# Fitting a minibinder to a DUF465 helical surface

The target is a DUF465 domain-containing protein from Burkholderiales, and the sequence used here may be just one domain of it.

Target sequence: MPSPPATTPMDQNLRSANRRLIELRMEHADLDDAIDRLGPQTPEQEFLLHRLKKKRLQLRDQIALLEAASQPDEPA

Its binding site is a helical surface that mixes hydrophobic and charged side chains.

The starting minibinder has 77 residues: PSPEEIKQSRIRLLERLIAQYEAGIAELQRLVEEAENSPTAGSPETQARIRFLKDKLRSFQRLLQIFQETLEEVKNQ

Computed backbone of the complex, before any changes:
């Protein structure tokens, strides 16, 4: 009987999701750092700070979705 | 101020930030190269500095991309 393949499509999807999670978490940490450095420095920068905070929130939401999608068994 | 004056003020701010981050990236790249080529490159202290500099470089590159994208959005308003 032929051996099963070393990786299944589910295993490949989990590895891809984990790699994506690492990338998103690094991007979120970099953005956190940037927001701290830019802080409330001038009123002119306030629109940019607002945009960075919205992007950070979007990343947090993406991370949460991917964490939920990458669990092996969904709780019922 | 008028909507056009606000737009131009935002463009000028973003262009200044882009130039500052481009200069910072070039400086960080040079510092990484110097540290990697130094006689002490094998020491734990120099390796920790290289890691710190590379983390900063990555952070600056991500922010530069965000500023460039924001500039294009502001220009198209």
């Amino acid at each position: 009987m032929p051996s099963p393949p070393a990786t299944t499509p589910m295993d490949q999807n989990l590895r891809s999701a984990n790699r994506r999670l690492i990338e998103l978490r690094m991007e979120h940490a970099d953005l956190d750092d940037a927001i701290d450095r830019l802080g409330p420095q001038t009123p002119e920068q306030e629109f940019l700070l607002h945009r960075l905070k919205k992007k950070r929130l979007q990343l947090r939401d993406q991370i949460a979705l991917l964490e939920a999608a990458s669990q092996p068994d969904e709780p019922a | 101020p008028s909507p056009e004056e606000i737009k131009q003020s935002r463009i000028r701010l973003l262009e200044r930030l882009i130039a500052q981050y481009e200069a910072g990236i070039a400086e960080l790249q040079r510092l990484v190269e110097e540290a990697e080529n130094s006689p002490t490159a094998g020491s734990p202290e120099t390796q920790a500095r290289i890691r710190f500099l590379k983390d900063k470089l990555r952070s600056f590159q991500r922010l530069l991309q965000i500023f460039q994208e924001t500039l294009e959005e502001v220009k198209n308003q």

Nothing here is measured: every structure is a prediction, and every effect on binding is a computed judgement of the modelled interface.

At the start, binder helix 1 lies against target E44, Q45, F47 and L48. Binder helix 2 runs from target M26, E27 and D30 across to L48, R51, L52 and K55. Each mutant is made from, and compared with, the best design so far, called the template.

## Around the target's leucines

What does S59K+F67R, both in binder helix 2, do?

Result: The mutant ranks far lower. In the template, binder S59 rests against target D30 and binder F67 against target L48, but the mutant cannot be placed reliably. Pressing a charged arginine onto a leucine is a plausible cost, though the two changes are not separated.

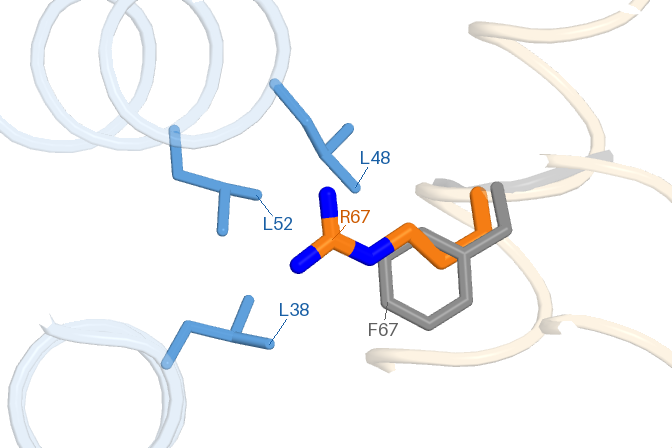
Binder F67R laid onto the earlier pose, with the old side chain gray, the new one orange, and target L38, L48 and L52 blue. Here and below, any dashes link polar atoms that lie close in one sampled model; the discussion ignores those that don't recur across predictions.

How does L17I, in binder helix 1, fare?

Result: It outperforms in silico and becomes the template. Both side chains only graze target L48, so the local contact does not explain the gain. Elsewhere, binder L63 picks up target D30 and L31, and binder F67 reaches target L52, while binder S59 leaves target D30 and binder R62 loses its salt bridge to target E27. Isoleucine may help indirectly, by adjusting how helix 2 sits.

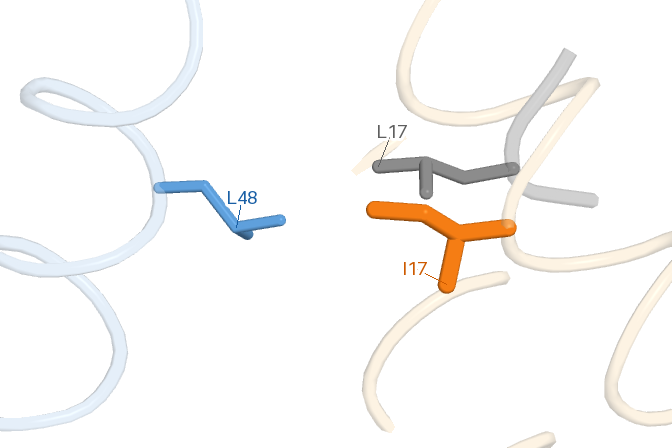
Binder L17I beside target L48.

What about L63F, in binder helix 2?

Result: This change is predicted to impair binding. Phenylalanine meets the same target residues as leucine: D30, L31 and A34. Binder K56 also moves away from the like charge of target R37, which should not hurt. The contacts offer no clear cause, although the rigid ring may fit less comfortably.

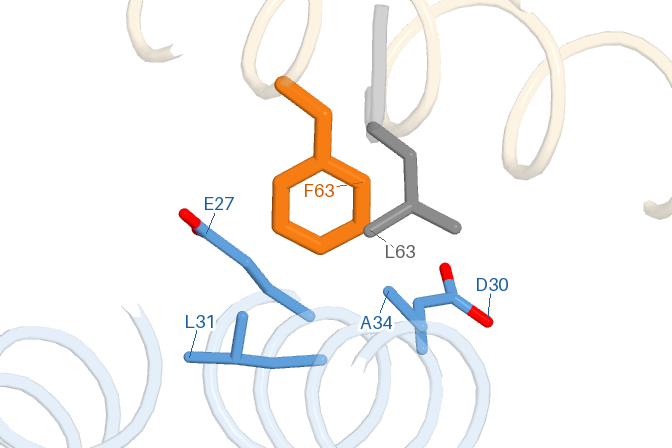
Binder L63F among target E27, D30, L31 and A34.

How does I17Q, back in binder helix 1, compare?

Result: It underperforms in silico, so I17 stays. Isoleucine lightly brushes target L48, and glutamine just as lightly brushes target L38, Q45 and L48. Binder L13 gains contact with target F47 and L48, but a polar amide may be a poor match for these largely oily surroundings.

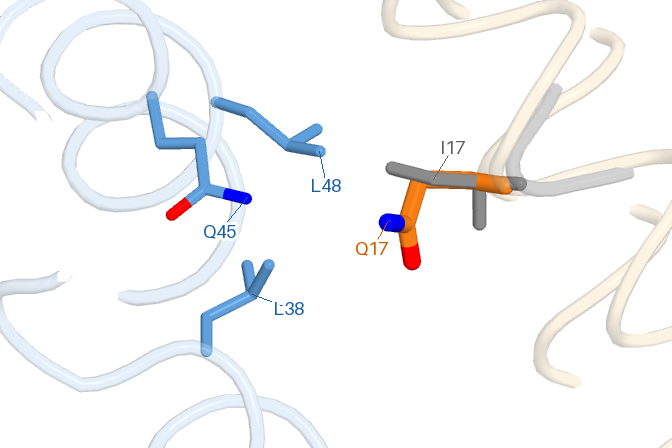
Binder I17Q with target L38, Q45 and L48.

## The binder's loop and the helices on either side

Does T40S, in the binder's loop, matter?

Result: It is predicted to be neutral and is not kept. Neither side chain makes lasting contact with the target, which probably explains why removing a methyl group matters so little.

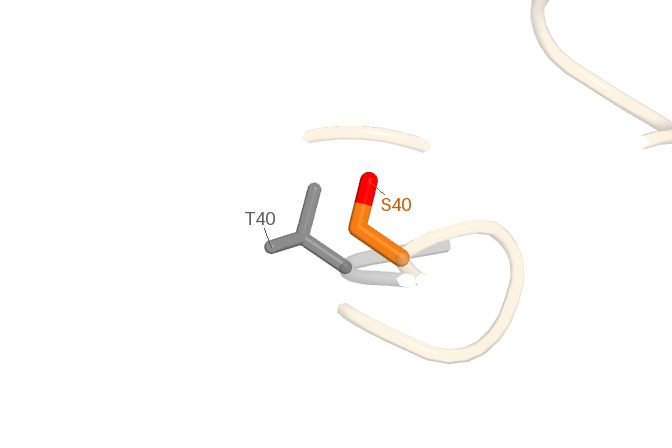
Binder T40S, with no target residue close enough to draw.

What happens with I66K+E73Q, in the later part of binder helix 2?

Result: The pair is predicted to be strongly deleterious. Template I66 sits against target L31 and K55, and template E73 forms a salt bridge with target R51. The mutant has no dependable bound arrangement. Lysine would bring positive charge near target K55, and glutamine removes the charge that pairs with R51, so either could be responsible.

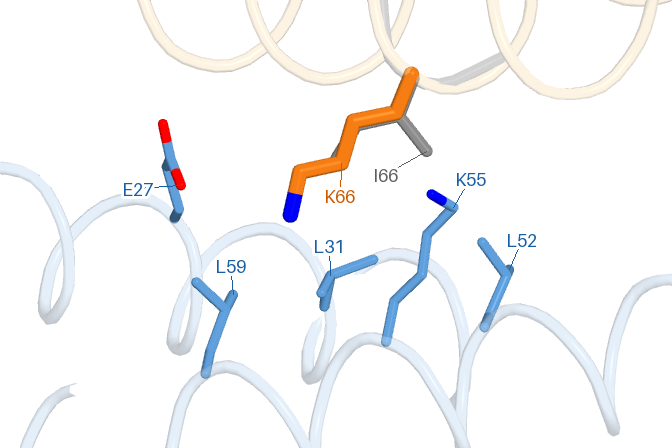
Binder I66K laid onto the earlier pose, near target E27, L31, L52, K55 and L59.

What is the effect of R10K+D55G, one change in each binder helix?

Result: The mutant ranks about level, and the template stays. Lysine at binder position 10 leans on target F47 as arginine does, probably because both offer a long hydrocarbon stem. At binder position 55, neither aspartate nor glycine steadily engages the target.

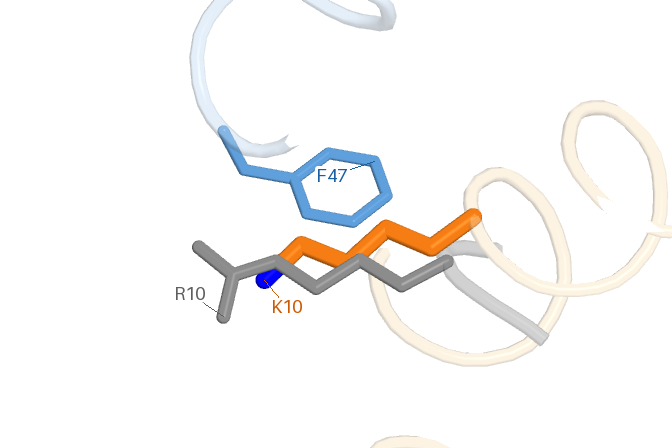
Binder R10K beside target F47.

And L63F+E73P, both in binder helix 2?

Result: This mutant is far inferior by the score. In the template, binder L63 contacts target D30, L31 and A34, and binder E73 pairs with target R51, whereas the mutant's placement is uncertain. L63F already ranks lower alone. Proline may add to the cost by removing the charge and disrupting the helix's backbone hydrogen bonding.

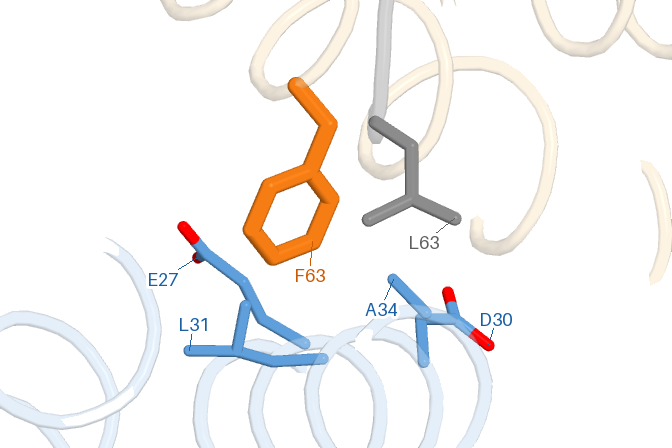
Binder L63F with target E27, D30, L31 and A34.

## The face of binder helix 2

What does D55L+R62L do to the design?

Result: It is predicted to improve binding, and both changes enter the template. Binder L55 lies against target I22 and E23, where aspartate had no stable partner. Binder position 62 trades contact with target M26 and a salt bridge to D30 for contact with target E27.

The binder also shifts: its F52 meets target M26, its K56 leaves target R37 for a salt bridge with D30, and its L63 loses target A34. The hydrophobic contact at position 55 is an appealing explanation, but neither change is tested alone.

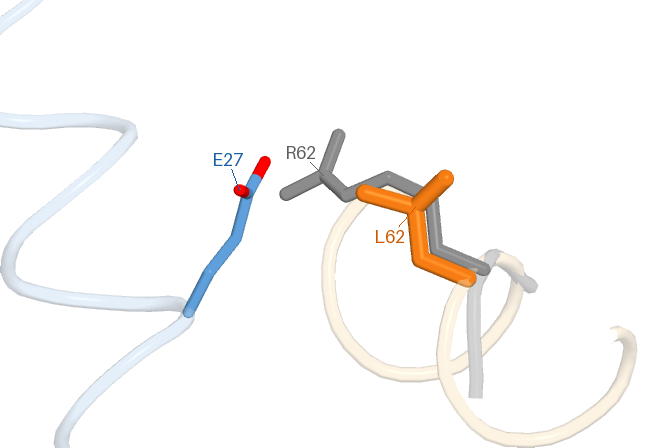
Binder R62L beside target E27, with the old binder laid onto the new pose.

How does R58Y+L62R, on neighbouring helical turns, perform?

Result: It ranks higher and becomes the template. Binder R58 had a salt bridge to target E27 but sat close to the positive target R20. Tyrosine instead hydrogen-bonds to R20 and rests on target E23. The restored binder R62 keeps leucine's contact with target E27 and adds a salt bridge to it, though near the positive target K55. Together the changes seem to relieve repulsion at R20 while keeping E27 paired.

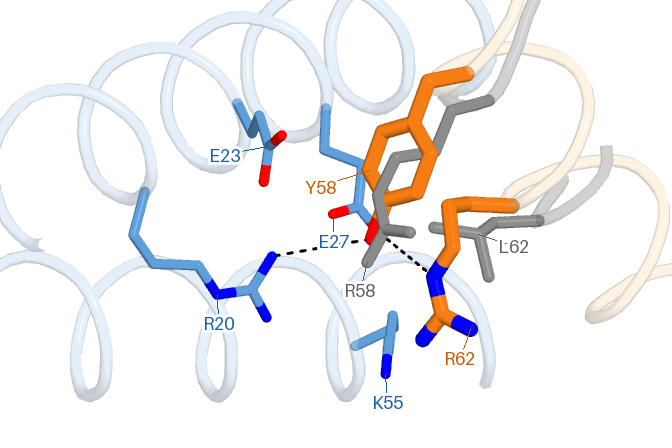
Binder R58Y+L62R with target R20, E23, E27 and K55.

What follows from E73R, near the binder's C-terminus?

Result: The mutant underperforms in silico by a wide margin. Glutamate's salt bridge to target R51 is gone, and the binder adopts a different pose, with its R73 paired to target D33 and close to the positive target R37. Reversing the charge probably makes the original position opposite R51 unfavorable, and the new salt bridge does not compensate.

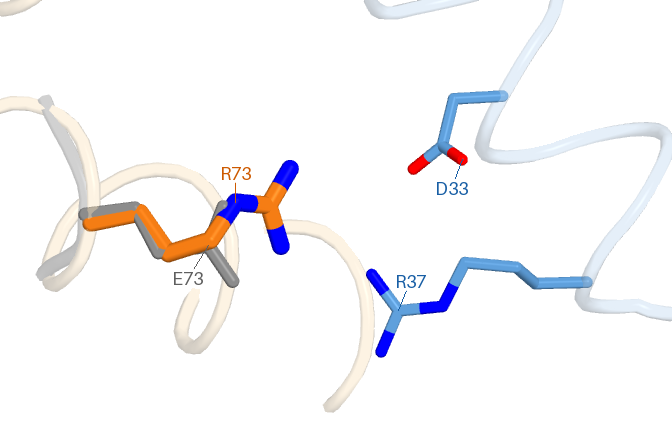
Binder E73R with target D33 and R37, the old binder laid onto the new pose.

Where does L63Y+T70D land?

Result: It ranks far below the template. Binder L63 normally nestles against target D30 and L31, while binder T70 touches target F47 and R51 and hydrogen-bonds to the latter. No trustworthy pose emerges for the mutant. Tyrosine may be too bulky, as phenylalanine may be, and aspartate may suit the neighbouring F47 ring poorly, but their shares are unknown.

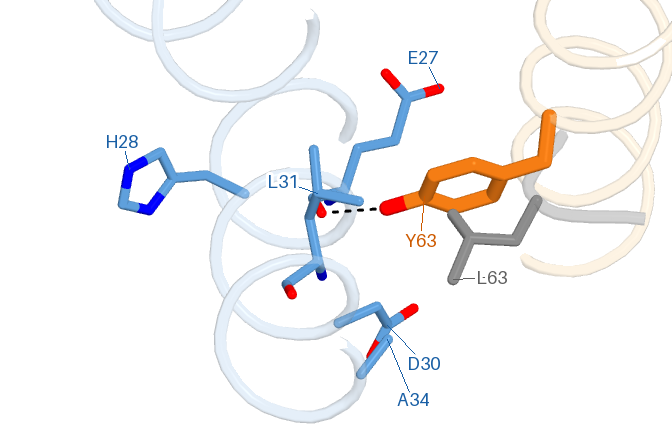
Binder L63Y among target E27, H28, D30, L31 and A34.

Does I66M make a difference?

Result: It is about equal by the score, so I66 remains. Methionine keeps isoleucine's contact with target K55 and adds target L52, while binder L13 gains target L48. The position appears to accept another hydrophobic side chain, but extra contacts do not automatically improve the prediction.

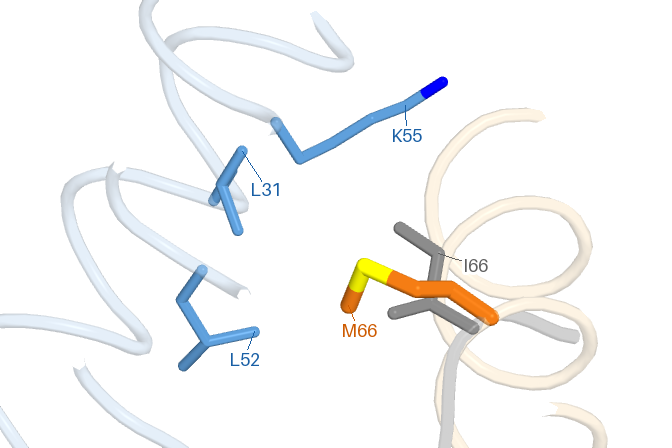
Binder I66M with target L31, L52 and K55.

## From the target's R20 to its R51

What does Y58Q, in binder helix 2, do?

Result: It is predicted to impair binding severely. Glutamine holds no steady contact, giving up tyrosine's hydrogen bond to target R20 and its packing against E23. Binder L55, S59 and R62 also lose their packing with target I22, M26 and E27, respectively. Because glutamine can form hydrogen bonds too, this single change suggests that the ring's reach and flat surface matter.

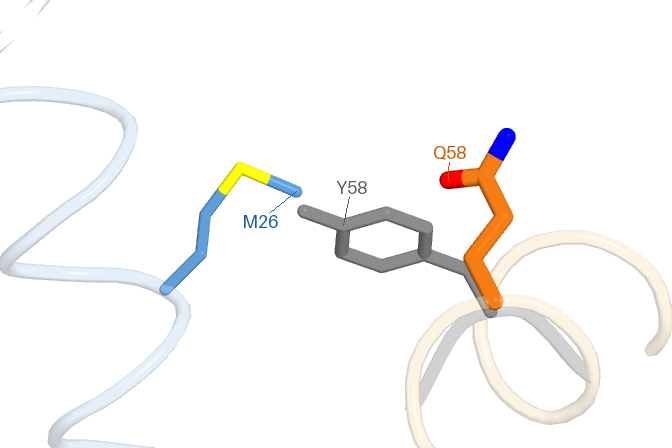
Binder Y58Q with target M26, the old binder laid onto the new pose.

How about F52V+E73M, far apart on binder helix 2?

Result: The mutant ranks much lower. Binder F52's contact with target M26 and binder E73's salt bridge to target R51 both disappear, neither replacement finds a lasting partner, and the pose shifts. Valine may be too short and methionine has no charge, so either loss could contribute.

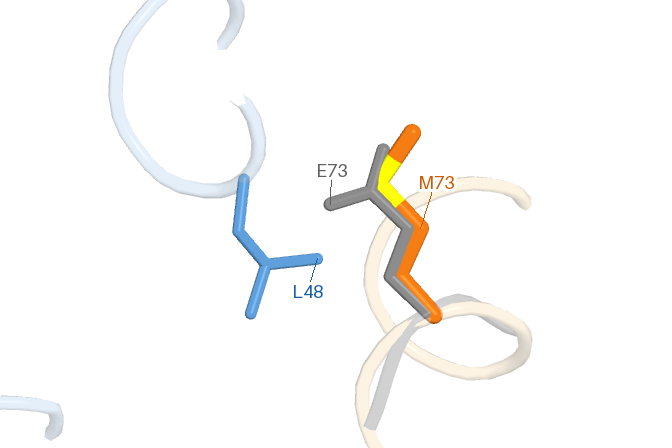
Binder E73M with target L48, the old binder laid onto the new pose.

What comes of L55E+Y58R, a helical turn apart?

Result: The pair is predicted to be highly deleterious. Binder L55 had target I22 and E23 as partners, and binder Y58 had target R20 and E23, but neither replacement holds on to the target. The pose shifts, and binder S9, F52 and K56 lose packing with target E44, M26 and D30, respectively. Binder R62, L63 and I66 gain target D30, A34 and L31, without rescuing the ranking. Repulsion is a reasonable inference, since glutamate would face target E23 and arginine target R20.

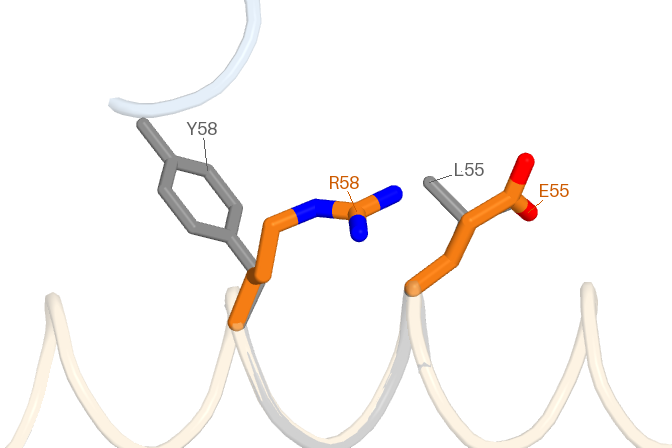
Binder L55E+Y58R, with the old binder laid onto the new pose and no target residue close enough to draw.

## The whole interface

The best design is the template produced by R58Y+L62R. It ranks far higher than the start and has a confidently predicted interface. Because position 62 returns to arginine, its net changes are L17I+D55L+R58Y.

Final sequence: PSPEEIKQSRIRLLERIIAQYEAGIAELQRLVEEAENSPTAGSPETQARIRFLKLKLYSFQRLLQIFQETLEEVKNQ

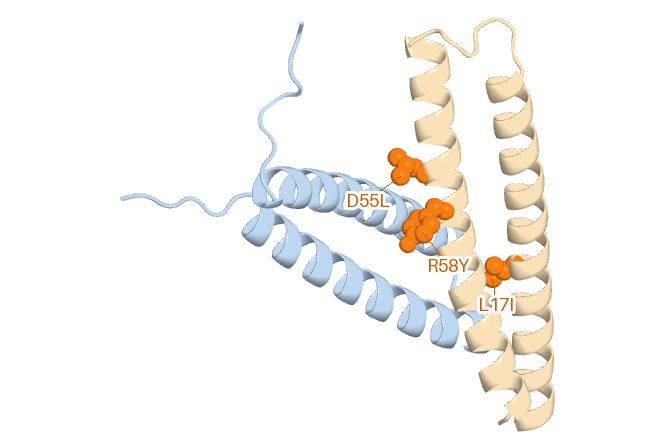
The final complex, with the target pale blue, the binder pale orange, and side chains that differ from the start as orange spheres.

The predictions favor a binder whose helix 2 spans the site. At one end they favor tyrosine at binder position 58, meeting target R20 and E23. Beside it, hydrophobic binder F52 and L55 cover target M26 and I22, although their support comes only from paired changes. At the other end they favor glutamate at binder position 73, opposite target R51: every mutant that replaces it ranks far lower.

In between, the best model pairs positive binder K56 and R62 with target D30 and E27. It uses leucine at binder position 63, isoleucine at 66 (methionine does about as well), binder F67 against target L48 and L52, and binder T70 hydrogen-bonded to target R51. On binder helix 1, R10, L13 and L14 cover the target's E44 to L48 patch, and isoleucine is preferred to leucine or glutamine at position 17.

The predictions disfavor aromatic rings at binder position 63, glutamine at 58 and positive charge at 73. With less certainty about the individual changes, they also disfavor charged side chains at binder positions 55, 66, 67 and 70, where these would face hydrophobic patches or like charges on the target.